# Mutating a nanobody against an SH2 domain-containing protein

The target was an SH2 domain-containing protein from Poeciliinae.

Target sequence: METEGAAVRSIYYGRIGSKVTEKLLEMFGRDGSFLLRDSETVPGAYCLCVRKAPFVHTYRLERDGGGWYLQDLRGRLLRFGTVESLINHYRSHPTCHQGVAPLSIPLDRAMVPSNWIQGLVYMEMNGGSSQSGQ

Starting nanobody (numbered sequentially, not by an antibody scheme): QVQLVETGGGLVQAGGSLRLSCAASGNTFNIRYMGWYRQAPGKQRELVAAISSSGFPHYADSVQGRFTISRDNAKNAVYLQMNSLTPEDTAVYFCNAISREGDDSPELLNYWGQGTQVTVSS

A model of the two together, with the target as the first chain:
Amino acid sequence: METEGAAVRSIYYGRIGSKVTEKLLEMFGRDGSFLLRDSETVPGAYCLCVRKAPFVHTYRLERDGGGWYLQDLRGRLLRFGTVESLINHYRSHPTCHQGVAPLSIPLDRAMVPSNWIQGLVYMEMNGGSSQSGQ
Amino acid sequence: QVQLVETGGGLVQAGGSLRLSCAASGNTFNIRYMGWYRQAPGKQRELVAAISSSGFPHYADSVQGRFTISRDNAKNAVYLQMNSLTPEDTAVYFCNAISREGDDSPELLNYWGQGTQVTVSS
């Protein structure tokens, strides 16, 4: 993400995991809010995560010799030179059939208290506290 | 493999209330969402309410303000408090649980209960 522009960097949350991502999008986002995070299972890959009520949808973002793509979509042959161009494409084509849930509203990190994110990631890493806080 | 058991359905007068309960058992670790769907005769199954593991609810427009969904993660249970019932609420109500296999997986796995009948008489 260091080579991407400010629009991508502002929605890149690093290694926060799927549970923290769902809480972020539920608490600070709205329908159509989206963000990027690290993949927890594939080194060098990312996840594009989108709130479409009642769910948060996750799409793995990978790169090969042809560029960036979203894995396991019917349009998975589409390749983009940058993550920004990939996101702009899916924002410009908001139909949700077989593809990506609508990407309407970037969830800018500046709108989320950083101490909240760090505290919640810490709790998920320690495996128990978030279950009791319901 | 998740098993869901609903309770609390029955017959009620219009304007009355019911509380549905559903407990999940089996491999419940990856359950991210629980909720309720309903199906009236001749109609498609429709979402009534869903709730995330963090307790964040979502309601269909037709039930908002009358129904309240809640969740007890320690018991792997979801509840639907249904108030101000009308005959249009008559349906079989199905408990639903949705799991995510793997942190990156786009696939959401759906599990369903057998359903419980709710009948609202006029």

All structures and effects on binding were computed rather than measured, and may be mistaken.

1. Y33K: binding was predicted to deteriorate sharply versus the starting design. In CDR1, Tyr33 had rested against target Phe55 and hydrogen-bonded to the backbone of Val56. With lysine, the complex could not be modelled reliably. A flexible, charged chain was probably a poor substitute for a ring beside this hydrophobic strand.

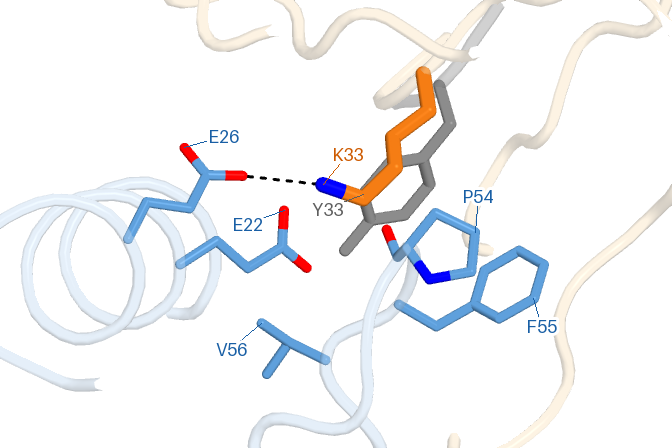
Y33K near target Phe55 and Val56, with the old side chain gray, the new one orange and target residues blue. Only one of the repeated predictions is pictured each time, with dashes for its possible hydrogen bonds; the text counts only contacts that most of the models share.

2. The predicted grip of the D103S variant neither tightened nor loosened. In CDR3, Asp103 had formed a salt bridge with target Arg37 and hydrogen bonds with Ser18. Serine lost these, but kept a backbone hydrogen bond to Arg37 and gained a bond to Glu40, suggesting that the charge was dispensable. Aspartate was retained.

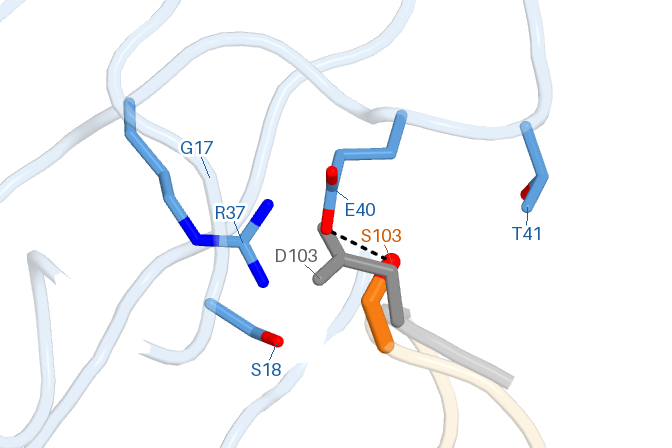
D103S with target Ser18, Arg37 and Glu40.

3. With I98V, predicted binding went up. Both isoleucine and valine at this CDR3 position touched target Phe55, while binder Asp103 lost its salt bridge to Arg37. The contacts did not explain the gain, although the smaller side chain may have fitted more comfortably. This variant became the running best.

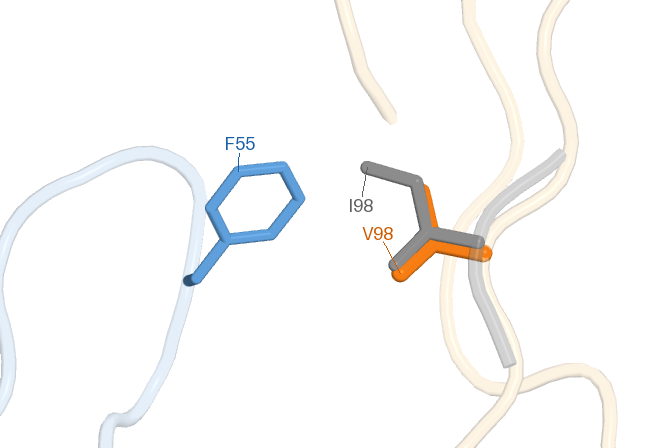
I98V beside target Phe55.

4. The S52H/R100L variant's affinity was estimated to be lower than that of the running best. In CDR2, Ser52 had hydrogen-bonded to Glu26 on the target helix; histidine bonded to Glu22 instead, and binder Ser54 also lost its bond to Glu26. In CDR3, leucine only grazed the target, giving up Arg100's salt bridge to Glu22 and hydrogen bond to the Val56 backbone. Either mutation could have been responsible.

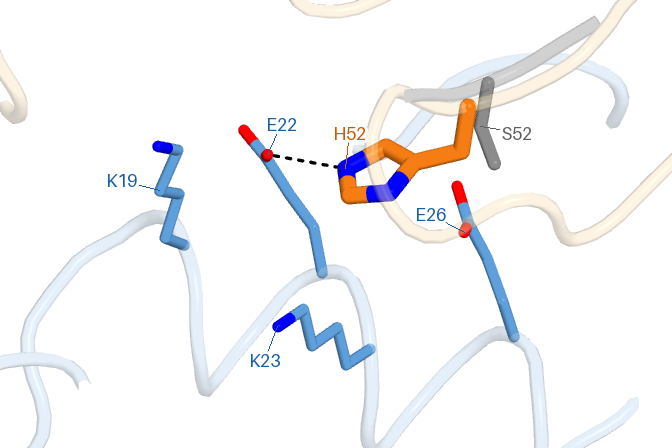
S52H with target Glu22 and Glu26.

5. F56L: modelled binding held steady versus the running best. In CDR2, Phe56 had lain against target Glu26 and Arg51, whereas leucine reached only Glu26. The aromatic ring therefore seemed inessential, but the mutation offered no advantage and was set aside.

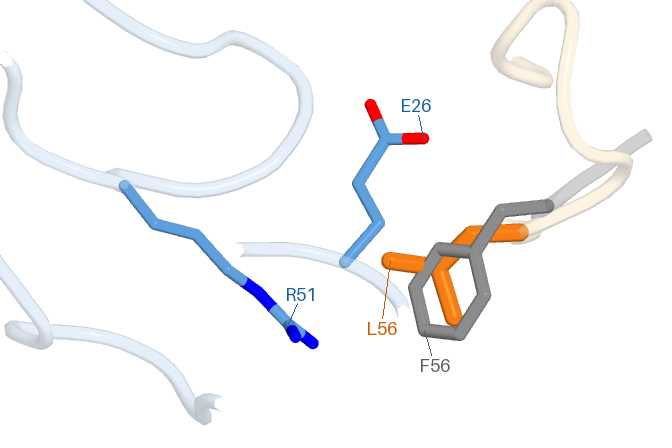
F56L with target Glu26 and Arg51.

6. The computed grip of the S52V/D104A variant loosened greatly, and no dependable binding arrangement emerged. Valine lacked the hydroxyl that Ser52 offered target Glu26. Alanine removed the CDR3 carboxylate that had paired with target Arg37 and nestled against Ser39 and Cys47. Both losses were plausible causes, and their effects could not be separated.

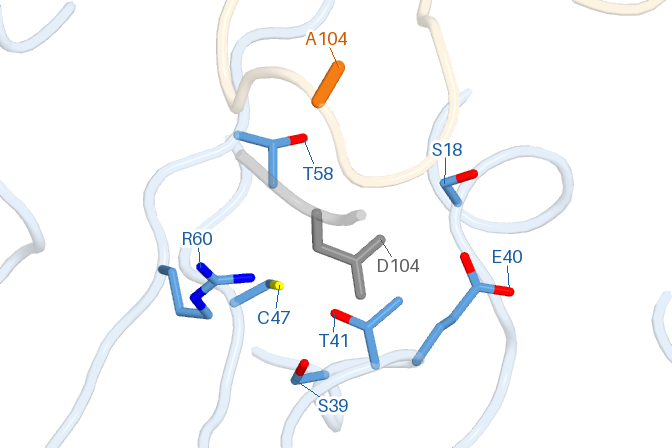
D104A laid onto the earlier design's pose, near target Ser39, Thr41 and Cys47.

7. For R32L/S54R, predicted binding went down steeply, leaving the nanobody's placement uncertain. In CDR1, Arg32 had engaged target Ser18, Lys19 and Glu22, and leucine could reproduce neither its hydrogen bond nor its salt bridge. In CDR2, Ser54 had touched target Lys23 and bonded to Glu26. Arginine there may have brought too much bulk and positive charge near Lys23, but neither mutation was tested alone.

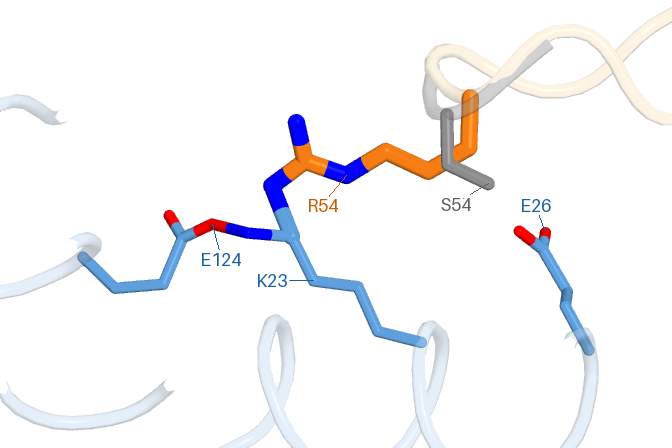
S54R with target Lys23, Glu26 and Glu124.

8. The S53R/L108M variant's affinity was estimated to be higher than that of the running best. Ser53 in CDR2 had made no lasting contact, but arginine reached the target helix, hydrogen-bonding to Ser18, lying along Lys19 and forming a salt bridge with Glu22. Binder Arg32 gave up its own contacts with Ser18 and Lys19. In CDR3, Met108 touched target Phe55 as leucine had. The arginine offered the more visible explanation, though its contribution was not isolated. Both mutations were carried forward.

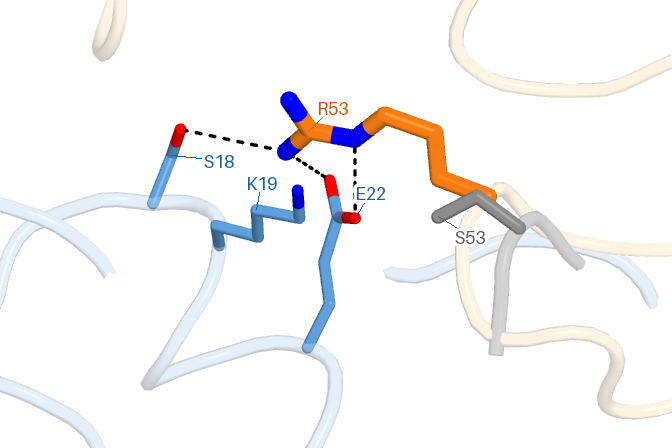
S53R with target Ser18, Lys19 and Glu22.

9. S52T: binding was expected to deteriorate markedly versus the running best. Threonine preserved the hydrogen bond to target Glu26 and added contact with that residue. Elsewhere, however, binder Phe56, Pro106 and Met108 lost touch with target Arg51, Asp72 and Phe55, respectively. The extra methyl group may have disturbed the nanobody's seating, consistent with the poorer predictions for the histidine and valine variants.

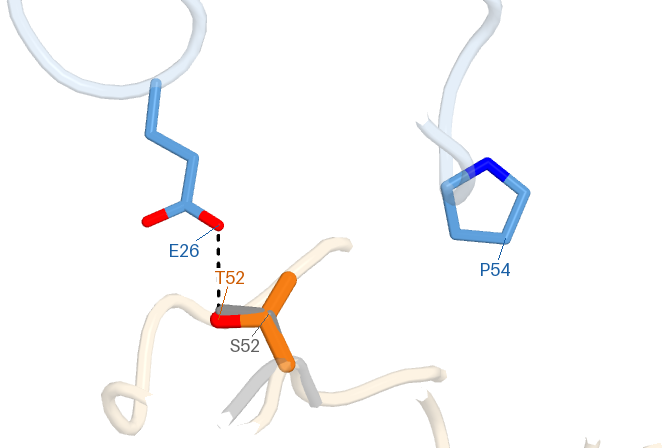
S52T with target Glu26 and Pro54.

10. The modelled grip of the H58R variant loosened considerably. Like histidine, arginine at this CDR2 position lay against Ala53 and Pro54 in a target loop, but it also placed a positive charge near target Arg51. Repulsion was a likely cost, and binder Asp103 also lost its backbone hydrogen bond to Arg37.

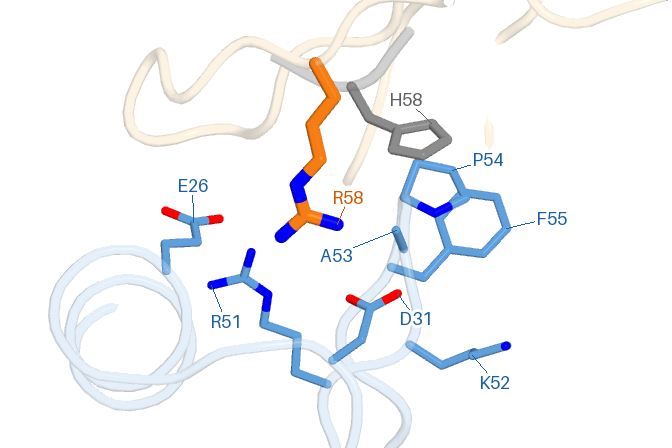
H58R with target Arg51, Ala53 and Pro54.

11. With P106K, predicted binding stayed put. Pro106 in CDR3 had touched target Asp72. Lysine kept that contact and added a hydrogen bond to the Asp72 backbone, but formed no salt bridge. The new bond may only have offset the loss of proline's rigidity, and the mutation was not kept.

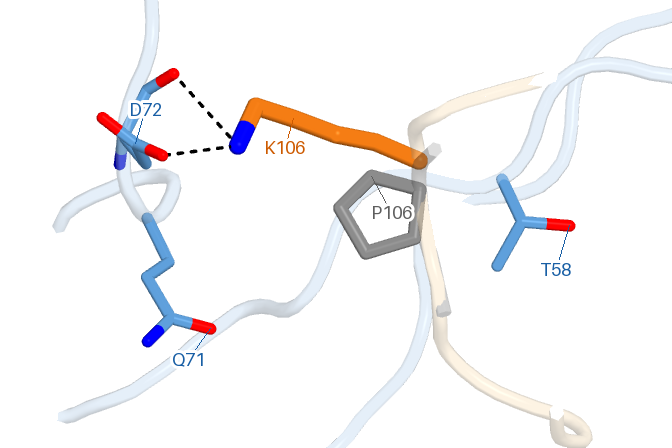
P106K beside target Asp72.

12. The S54I/H58Y variant's affinity was estimated to be far below that of the running best. Ser54 had touched only target Lys23, whereas isoleucine spread across Lys19, Lys23 and Glu26. Tyr58 met target Ala53 and Pro54 as histidine had. A hydrophobic group among charged helix residues may have been unfavorable, although the tyrosine could also have contributed.

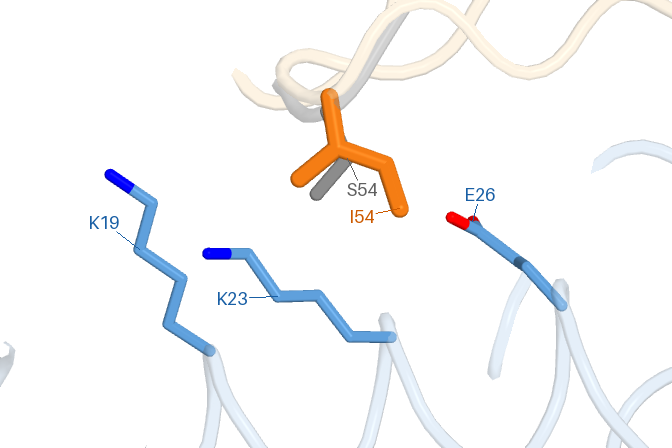
S54I with target Lys19, Lys23 and Glu26.

13. S54Y: computed binding deteriorated sharply versus the running best. Tyrosine kept serine's contact with target Lys23 and added hydrogen bonds to Glu124 and the Lys19 backbone. However, binder Arg53 lost its bonds to Ser18 and Glu22 and sat near the like-charged Lys19. The ring seemed to displace a useful neighbor, and the arginine and isoleucine variants were also consistent with bulk being unwelcome here.

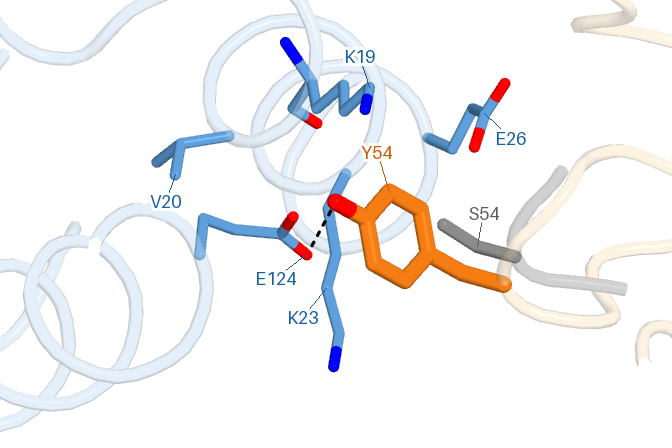
S54Y with target Lys19, Lys23 and Glu124.

14. The predicted grip of the G102D variant tightened. Gly102 in CDR3 had made no persistent contact, whereas aspartate formed a salt bridge with target Arg60. Binder Asp104 also gained a salt bridge with Arg37, though binder Arg32 lost its own with Glu22. The added carboxylate probably helped by giving both target arginines an acidic partner. This variant became the running best.

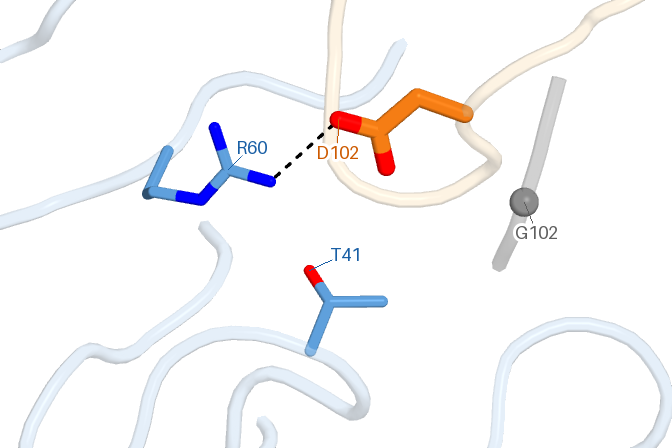
G102D with target Thr41 and Arg60.

15. For Y33W/D104Y, predicted binding went down greatly, and the nanobody shifted on the target. Tryptophan still touched target Phe55, but hydrogen-bonded to the backbone of Pro54 instead of Val56. Asp104 had paired with target Arg37 and hydrogen-bonded to Ser39, Glu40 and Thr41; tyrosine merely leaned against Val42 and Arg60. Losing that polar network was a plausible cause, though the tryptophan may have shared responsibility.

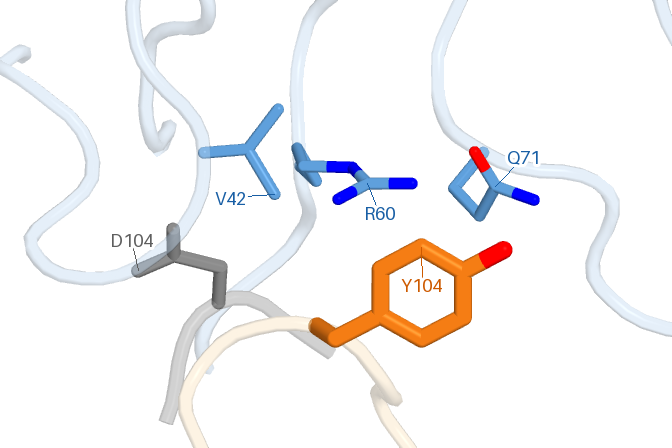
D104Y near target Val42 and Arg60, with the old binder laid onto the new pose.

The best design overall was variant 14, carrying S53R/I98V/G102D/L108M. It had a confidently modelled interface and was predicted to bind far better than the starting nanobody.

Final sequence: QVQLVETGGGLVQAGGSLRLSCAASGNTFNIRYMGWYRQAPGKQRELVAAISRSGFPHYADSVQGRFTISRDNAKNAVYLQMNSLTPEDTAVYFCNAVSREDDDSPEMLNYWGQGTQVTVSS

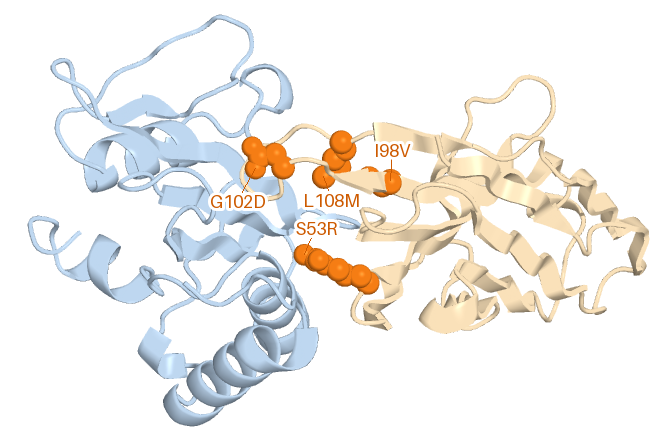
The final complex, with the target pale blue, the binder pale orange and side chains that differ from the start as orange spheres.

Against this target, the predictions favored a binder that served three surfaces. At target Arg37, Arg60 and the Ser39–Thr41 loop, they favored acidic side chains at binder positions 102 and 104, although Asp104 was never mutated alone. Around target Pro54, Phe55 and Val56, they favored Tyr33 and His58, with valine at 98 and a nonpolar residue at 108. Along the target helix, they favored Arg53 reaching Ser18 and Glu22, flanked by small serines at 52, bonded to Glu26, and 54, beside Lys23. Binder positions 56, 103 and 106 each tolerated the substitution tried. The changes to avoid were added bulk at 52 or 54, lysine at 33, positive charge near target Arg51 and, probably, removal of the carboxylate at 104.